The target was a bacterial protein of the DUF2200 family. Its binding site lay mostly on helices, with contributions from nearby loops, and contained both nonpolar and charged side chains.

Target sequence: MDRNGRIYDTAFADVYPLYVAKAERKGHTRAEVDTVITWLTGYDDARLADHLAARTSFRDFFAAAELNPRASLVTGVICGVRIEELDDELMQQIRRLDKLVDEVARGRAMSKVLREG

Starting design, a 94-residue minibinder: GLSEEELEKKREEILEEVREELREVFEHQGISEEFLDKLMDKIENRDFKGMMELAESHPKRPIVMHSVHFLGGDIMKIIFGVELYEKYEAELFQ

A model of the two together, with the target as the first chain:
Amino acid sequence: MDRNGRIYDTAFADVYPLYVAKAERKGHTRAEVDTVITWLTGYDDARLADHLAARTSFRDFFAAAELNPRASLVTGVICGVRIEELDDELMQQIRRLDKLVDEVARGRAMSKVLREG
Amino acid sequence: GLSEEELEKKREEILEEVREELREVFEHQGISEEFLDKLMDKIENRDFKGMMELAESHPKRPIVMHSVHFLGGDIMKIIFGVELYEKYEAELFQ
């Protein structure tokens, strides 16, 4: 199964509730999830909302993004893969977002999550 | 480290958390409780391949597959064991 091809053409809006649910289950907020999304992608809240309403695919969502210069500091293992070892740029950014949301859900300080140290 | 009894208790606690996390996501997506029960049966029985095959069979498989992977490698290693998890992850997604 080509999981990369399936998620790339999936609307970001269909996965966004997964991110929110994971954070909220652990006592964190949608606002915190939005913070890591906008940090990573360079979008503001209005642009994020437009993408959700338009059902923009993962591929187009990240293609339009102006990635945070510090995105490359989001490293390590998520979903069984080491982020910095991924060759596919799109999958790498998707896993970076997965990692950031996981860190929010785990209660890591936001300054650490956003690599502000 | 932990005794065998302590490891199984930790595993049971994690399984409860996984079920609730998936339920919240699946309810948002209109995925049935019956499907969640079947998926959790595979997870609880350490049937990694069966879990992935079931997730792939769903009409909303991109979301189901992503939810399973998003549980995270640490949780999956505790549920399935490191050896089984690493074997199937390497075979299924490479």

All structures and outcomes were computed rather than measured, so experiments might show different effects on binding. Each variant was made from, and compared with, the best design up to that point, here called the incumbent.

## Variant 1: H69E

Against the target, H69E made for a better predicted binder. The starting design, with histidine at this position in helix 4, could not be placed on the target with confidence. The glutamate packed against target C79 and formed a salt bridge with target R95. An acidic side chain probably suited the neighboring arginine better than a largely neutral histidine did. The variant became the incumbent.

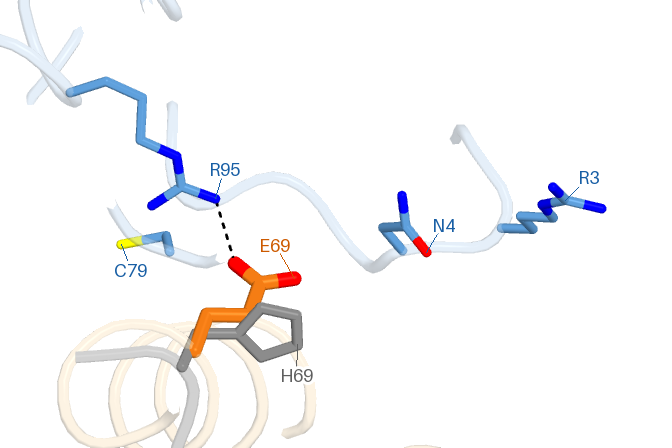
Close-up of H69E, with the old side chain in gray, the new one in orange and target R3, N4, C79 and R95 in blue. Each close-up shows one of several predicted models, with close polar atoms joined by dashes; the discussion ignores those that don't recur across predictions.

## Variant 2: F70M

In our computational screen, F70M was predicted to weaken binding greatly. In the incumbent, F70 of helix 4 lay against target L18, Y19, K22, D98 and V101. With methionine, no reliable binding arrangement emerged. Methionine is also hydrophobic, but its flexible chain may have been a poor substitute for a broad, rigid ring. F70 was retained.

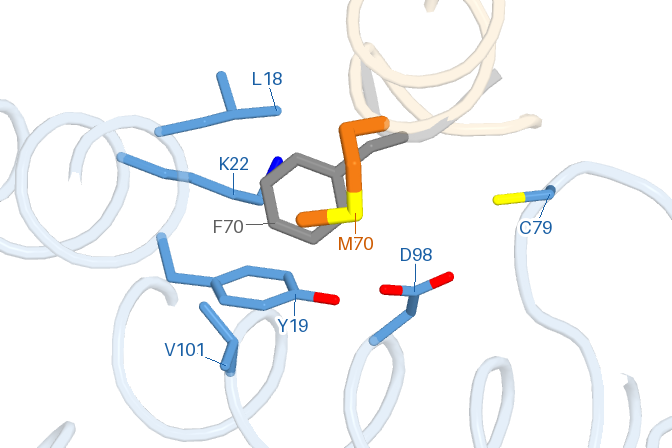
F70M shown with target L18, Y19, K22, C79, D98 and V101.

## Variant 3: F70Y

Our model suggested that F70Y severely hindered recognition of the target. Tyrosine preserved the ring that had packed among target L18, Y19 and V101, yet the binder's placement became uncertain. The added hydroxyl may have lacked room, or been buried without a hydrogen-bonding partner. Aromatic character alone was evidently insufficient, and the incumbent stood.

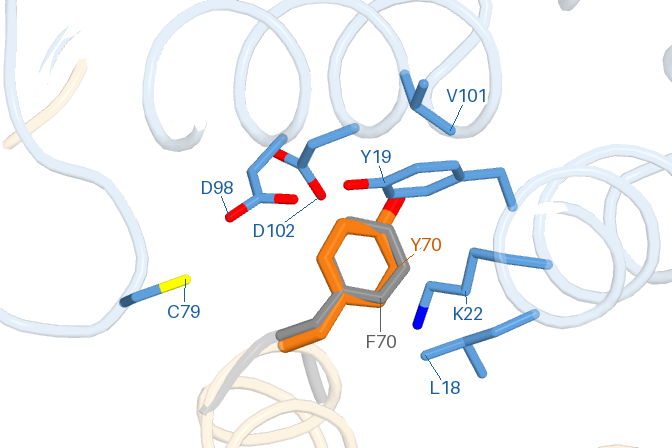
F70Y among target L18, Y19, K22, D98, V101 and D102.

## Variant 4: E69K

E69K left the binder's predicted hold on the target looser than the incumbent's. Lysine still touched target C79, but it put a positive charge beside target R95 in place of a salt bridge, making repulsion a likely cause.

Elsewhere, binder V25 gained packing on target L18, and the backbone of binder F70 gained a hydrogen bond to target K22. Binder E20, E24 and I63 lost contact with target R25, A21 and V15, respectively. E69 was kept.

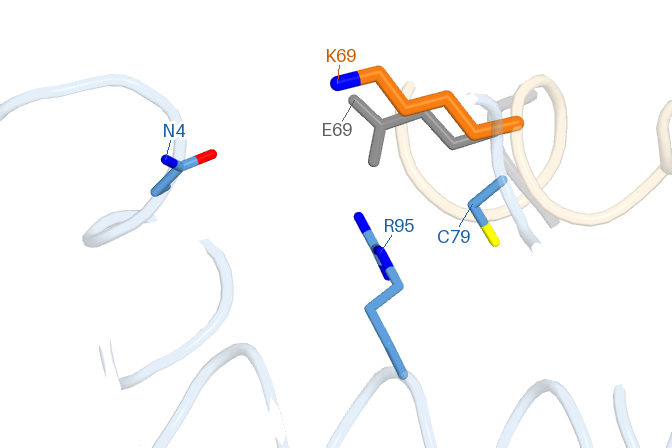
E69K beside target N4, C79 and R95.

## Variant 5: Q94D

Following Q94D, the binder was expected to bind about as strongly as before. This residue ended the binder's C-terminal loop, and neither glutamine nor aspartate made lasting contact with the target. The new charge presumably had no partner close enough to matter. The substitution was not carried forward.

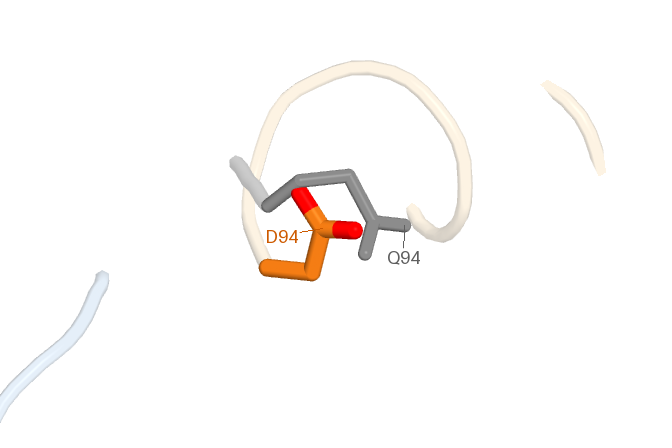
Q94D, with the old binder overlaid on the new pose and no target residue near enough to be drawn.

## Variant 6: E69D

Relative to the incumbent, E69D reduced predicted binding. Aspartate kept the negative charge on a side chain one methylene shorter. Whereas glutamate had reached target C79 and R95, this variant gave no dependable model of the complex. Side-chain geometry therefore seemed to matter as well as charge, although there were no new contacts to show how. The incumbent was unchanged.

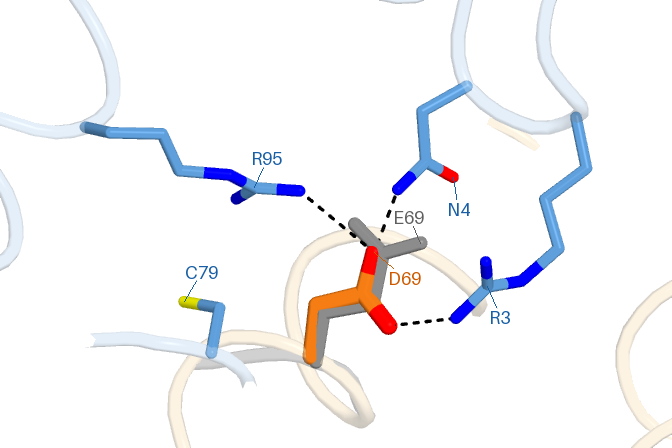
E69D near target R3, N4, C79 and R95.

## Variant 7: P62Q

P62Q made for a far worse binder in the predictions. P62, in helix 4, had rested against target G5 and I7, and with glutamine the binder had no well-defined position on the target. The compact, nonpolar proline ring probably suited a close approach to glycine and isoleucine, and its constraint on the backbone may also have helped. P62 was retained.

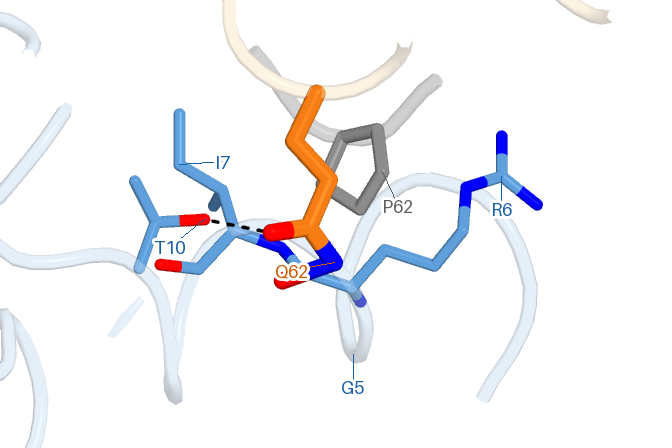
P62Q alongside target G5, R6, I7 and T10.

## Variant 8: E69I

In the screen, E69I was predicted to weaken binding sharply. Glutamate had engaged target C79 and R95, but the isoleucine variant could not be positioned reliably. Isoleucine cannot form a salt bridge, and it branches close to the helix backbone. Because it fared worse than even lysine, its shape or lack of polarity probably added to the cost of the missing charge. E69 stayed.

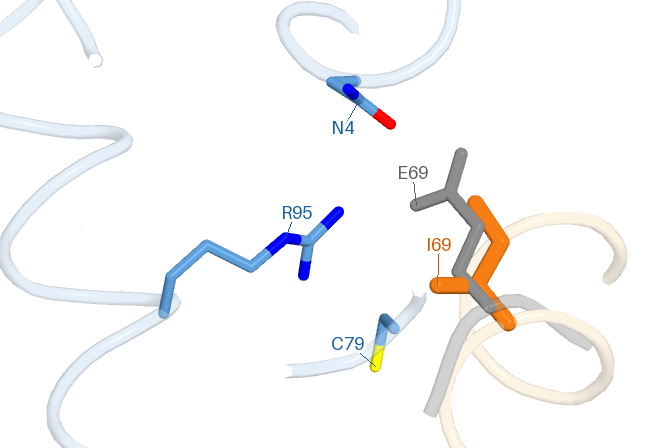
E69I shown with target N4, C79 and R95.

## Variant 9: F70N

The model suggested that F70N greatly impaired recognition of the target. Asparagine is small and polar, and it yielded no trustworthy bound structure. It probably could not replace the nonpolar surface that phenylalanine had presented to target L18, Y19 and V101. The substitution was discarded.

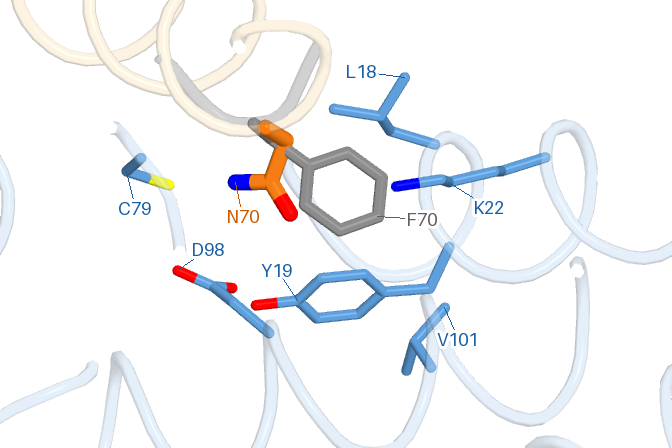
F70N among target L18, Y19, K22, C79, D98 and V101.

## Variant 10: E17D

E17D left the binder's modelled hold on the target tighter than the incumbent's. In helix 1, E17 had formed a salt bridge with target K26. Aspartate kept that pairing and also engaged target R25. Since the charge was unchanged, the shorter side chain apparently placed its carboxylate better for these adjacent basic residues. The incumbent now carried E17D+H69E.

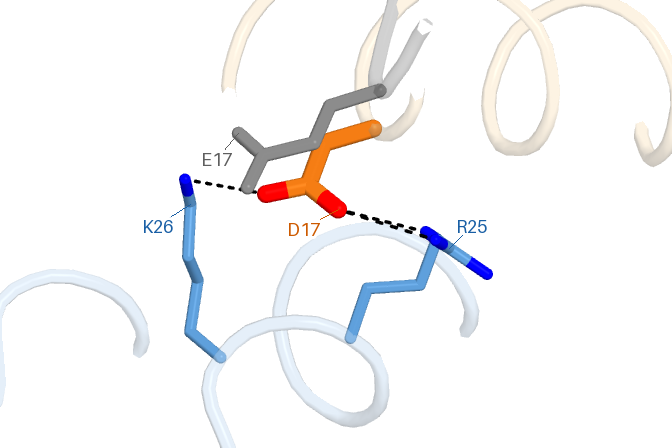
E17D beside target R25 and K26.

## Variant 11: H66K

Following H66K, the binder was predicted to bind more weakly. H66 of helix 4 had packed against target I7 and Y19 and hydrogen-bonded to target D98. Lysine instead lay against target V15 and L18 and formed a salt bridge with D98, but it also approached the positive charge of target R95.

The binder shifted on the target. Binder D74 paired with target R106 and binder E89 touched target G80, while binder E69 came near the similarly charged target D98. Binder D17 lost its salt bridges to target R25 and K26, and binder E20 lost contact with R25. The repulsions and losses probably outweighed the new pairings. H66 was kept.

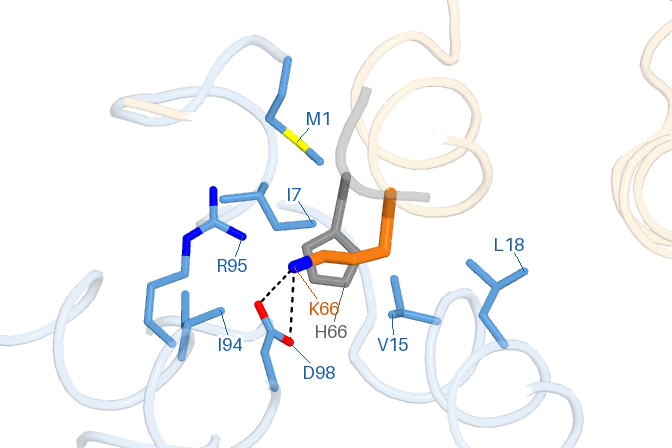
H66K among target I7, V15, L18, I94, R95 and D98.

## Variant 12: L71K

The computed effect of L71K was a large reduction in binding. L71 of helix 4 had packed against target L18 and K22. Lysine gave up that packing and set a positive charge next to K22, which also lost its salt bridge with binder D74. The substitution thus seemed to cost both nonpolar contact and charge complementarity, and it was not adopted.

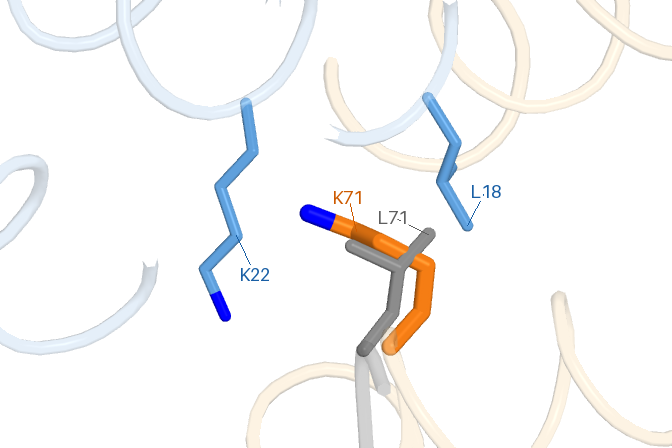
L71K next to target L18 and K22.

## Variant 13: E69D

E69D, this time in the incumbent carrying D17, made for a worse predicted binder. Aspartate preserved the contact with target C79 and the salt bridge with target R95, and it added packing and a salt bridge with target R3. Binder E21 gained a salt bridge to target K22, while binder H66 traded packing on target Y19 for V15. These contacts did not readily explain the decline, and extra salt bridges were clearly no guarantee of a better prediction. E69 was retained.

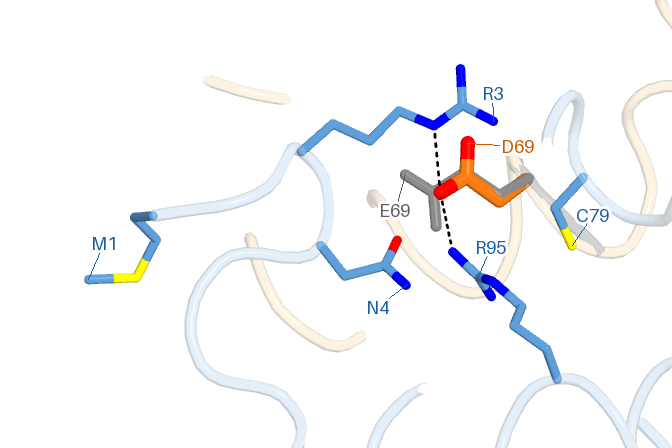
E69D shown with target M1, R3, N4, C79 and R95.

## Variant 14: D74E

In the screen, D74E was predicted to weaken binding. D74 of helix 4 had formed salt bridges with target K22 and K26, whereas glutamate only grazed K26. The extra methylene probably carried the carboxylate out of position for these lysines. D74 remained in the incumbent.

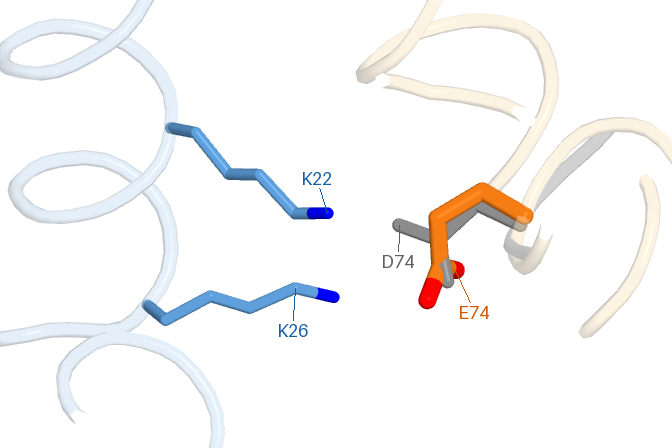
D74E beside target K22 and K26.

## Variant 15: F70I

Our model suggested that F70I strongly hindered recognition of the target. Isoleucine still packed against target L18 and Y19, and its backbone hydrogen-bonded to target K22, but the ring's packing on K22, D98 and V101 was gone. Binder H66 gained contact with target V15 while losing its packing on Y19 and its hydrogen bond to D98, and binder E21 no longer packed against K22. The smaller, branched side chain apparently could not span the surface that phenylalanine covered. F70 was kept.

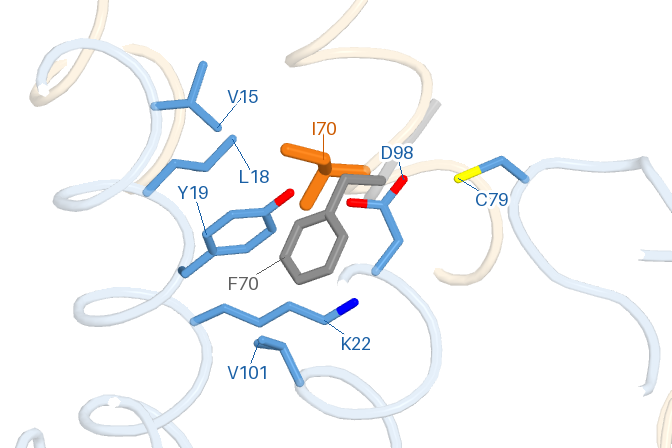
F70I among target V15, L18, Y19, K22, D98 and V101.

## Variant 16: Q29N

Q29N left the binder's predicted hold on the target much tighter than the incumbent's. Q29 of helix 1 had packed against target D14 and hydrogen-bonded to it. The shorter asparagine kept the packing but bonded to the D14 backbone. The neighboring binder residue, H28, now packed against D14 and formed hydrogen bonds with it and with the backbone of target A13.

Binder I63 lost contact with target D14 and V15, and binder H66 lost its packing on target Y19. The shorter amide may have let this part of helix 1 settle against the target, with the new H28 contacts outweighing those losses. Q29N was carried forward.

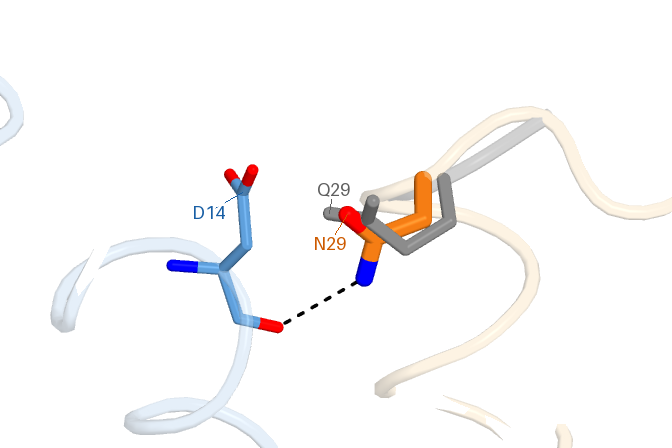
Q29N next to target D14.

## The best design and the target's preferences

The best design overall carried E17D+Q29N+H69E. It was predicted to bind far better than the starting design, and its interface was modelled with confidence.

Final sequence: GLSEEELEKKREEILEDVREELREVFEHNGISEEFLDKLMDKIENRDFKGMMELAESHPKRPIVMHSVEFLGGDIMKIIFGVELYEKYEAELFQ

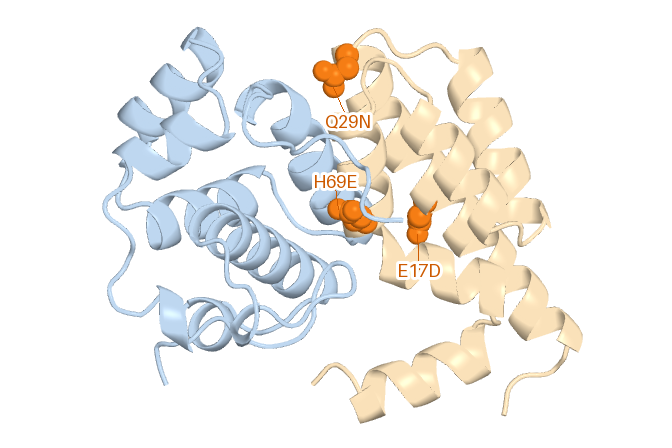
The whole final complex, with the target in pale blue, the binder in pale orange and the side chains that differ from the start as orange spheres.

Binder helices 1 and 4 carried most of the modelled interface. On helix 4, the predictions favored phenylalanine at position 70, against the target surface around L18, Y19 and V101. They also favored leucine at 71 beside target L18 and K22, proline at 62 against target G5 and I7, and histidine at 66, which hydrogen-bonded to target Y19 and D98 in the final complex.

Around this center, the predictions favored acidic side chains of particular lengths: aspartate at 17 for target R25 and K26, aspartate at 74 for target K22 and K26, and glutamate at 69 for target R95. Near target A13 and D14, they favored the short amide of asparagine at 29, accompanied by binder H28. Binder E89 and F93 also reached target R106 and V77, respectively, but their importance was not tested.

The predictions argued against lysine at 66, 69 or 71, where it met positive charges on the target, and against methionine, tyrosine, asparagine or isoleucine at 70. They likewise disfavored glutamine at 62 and isoleucine at 69. Aspartate and glutamate were not interchangeable in the predictions, which penalized both shortening the acid at 69 and lengthening it at 74.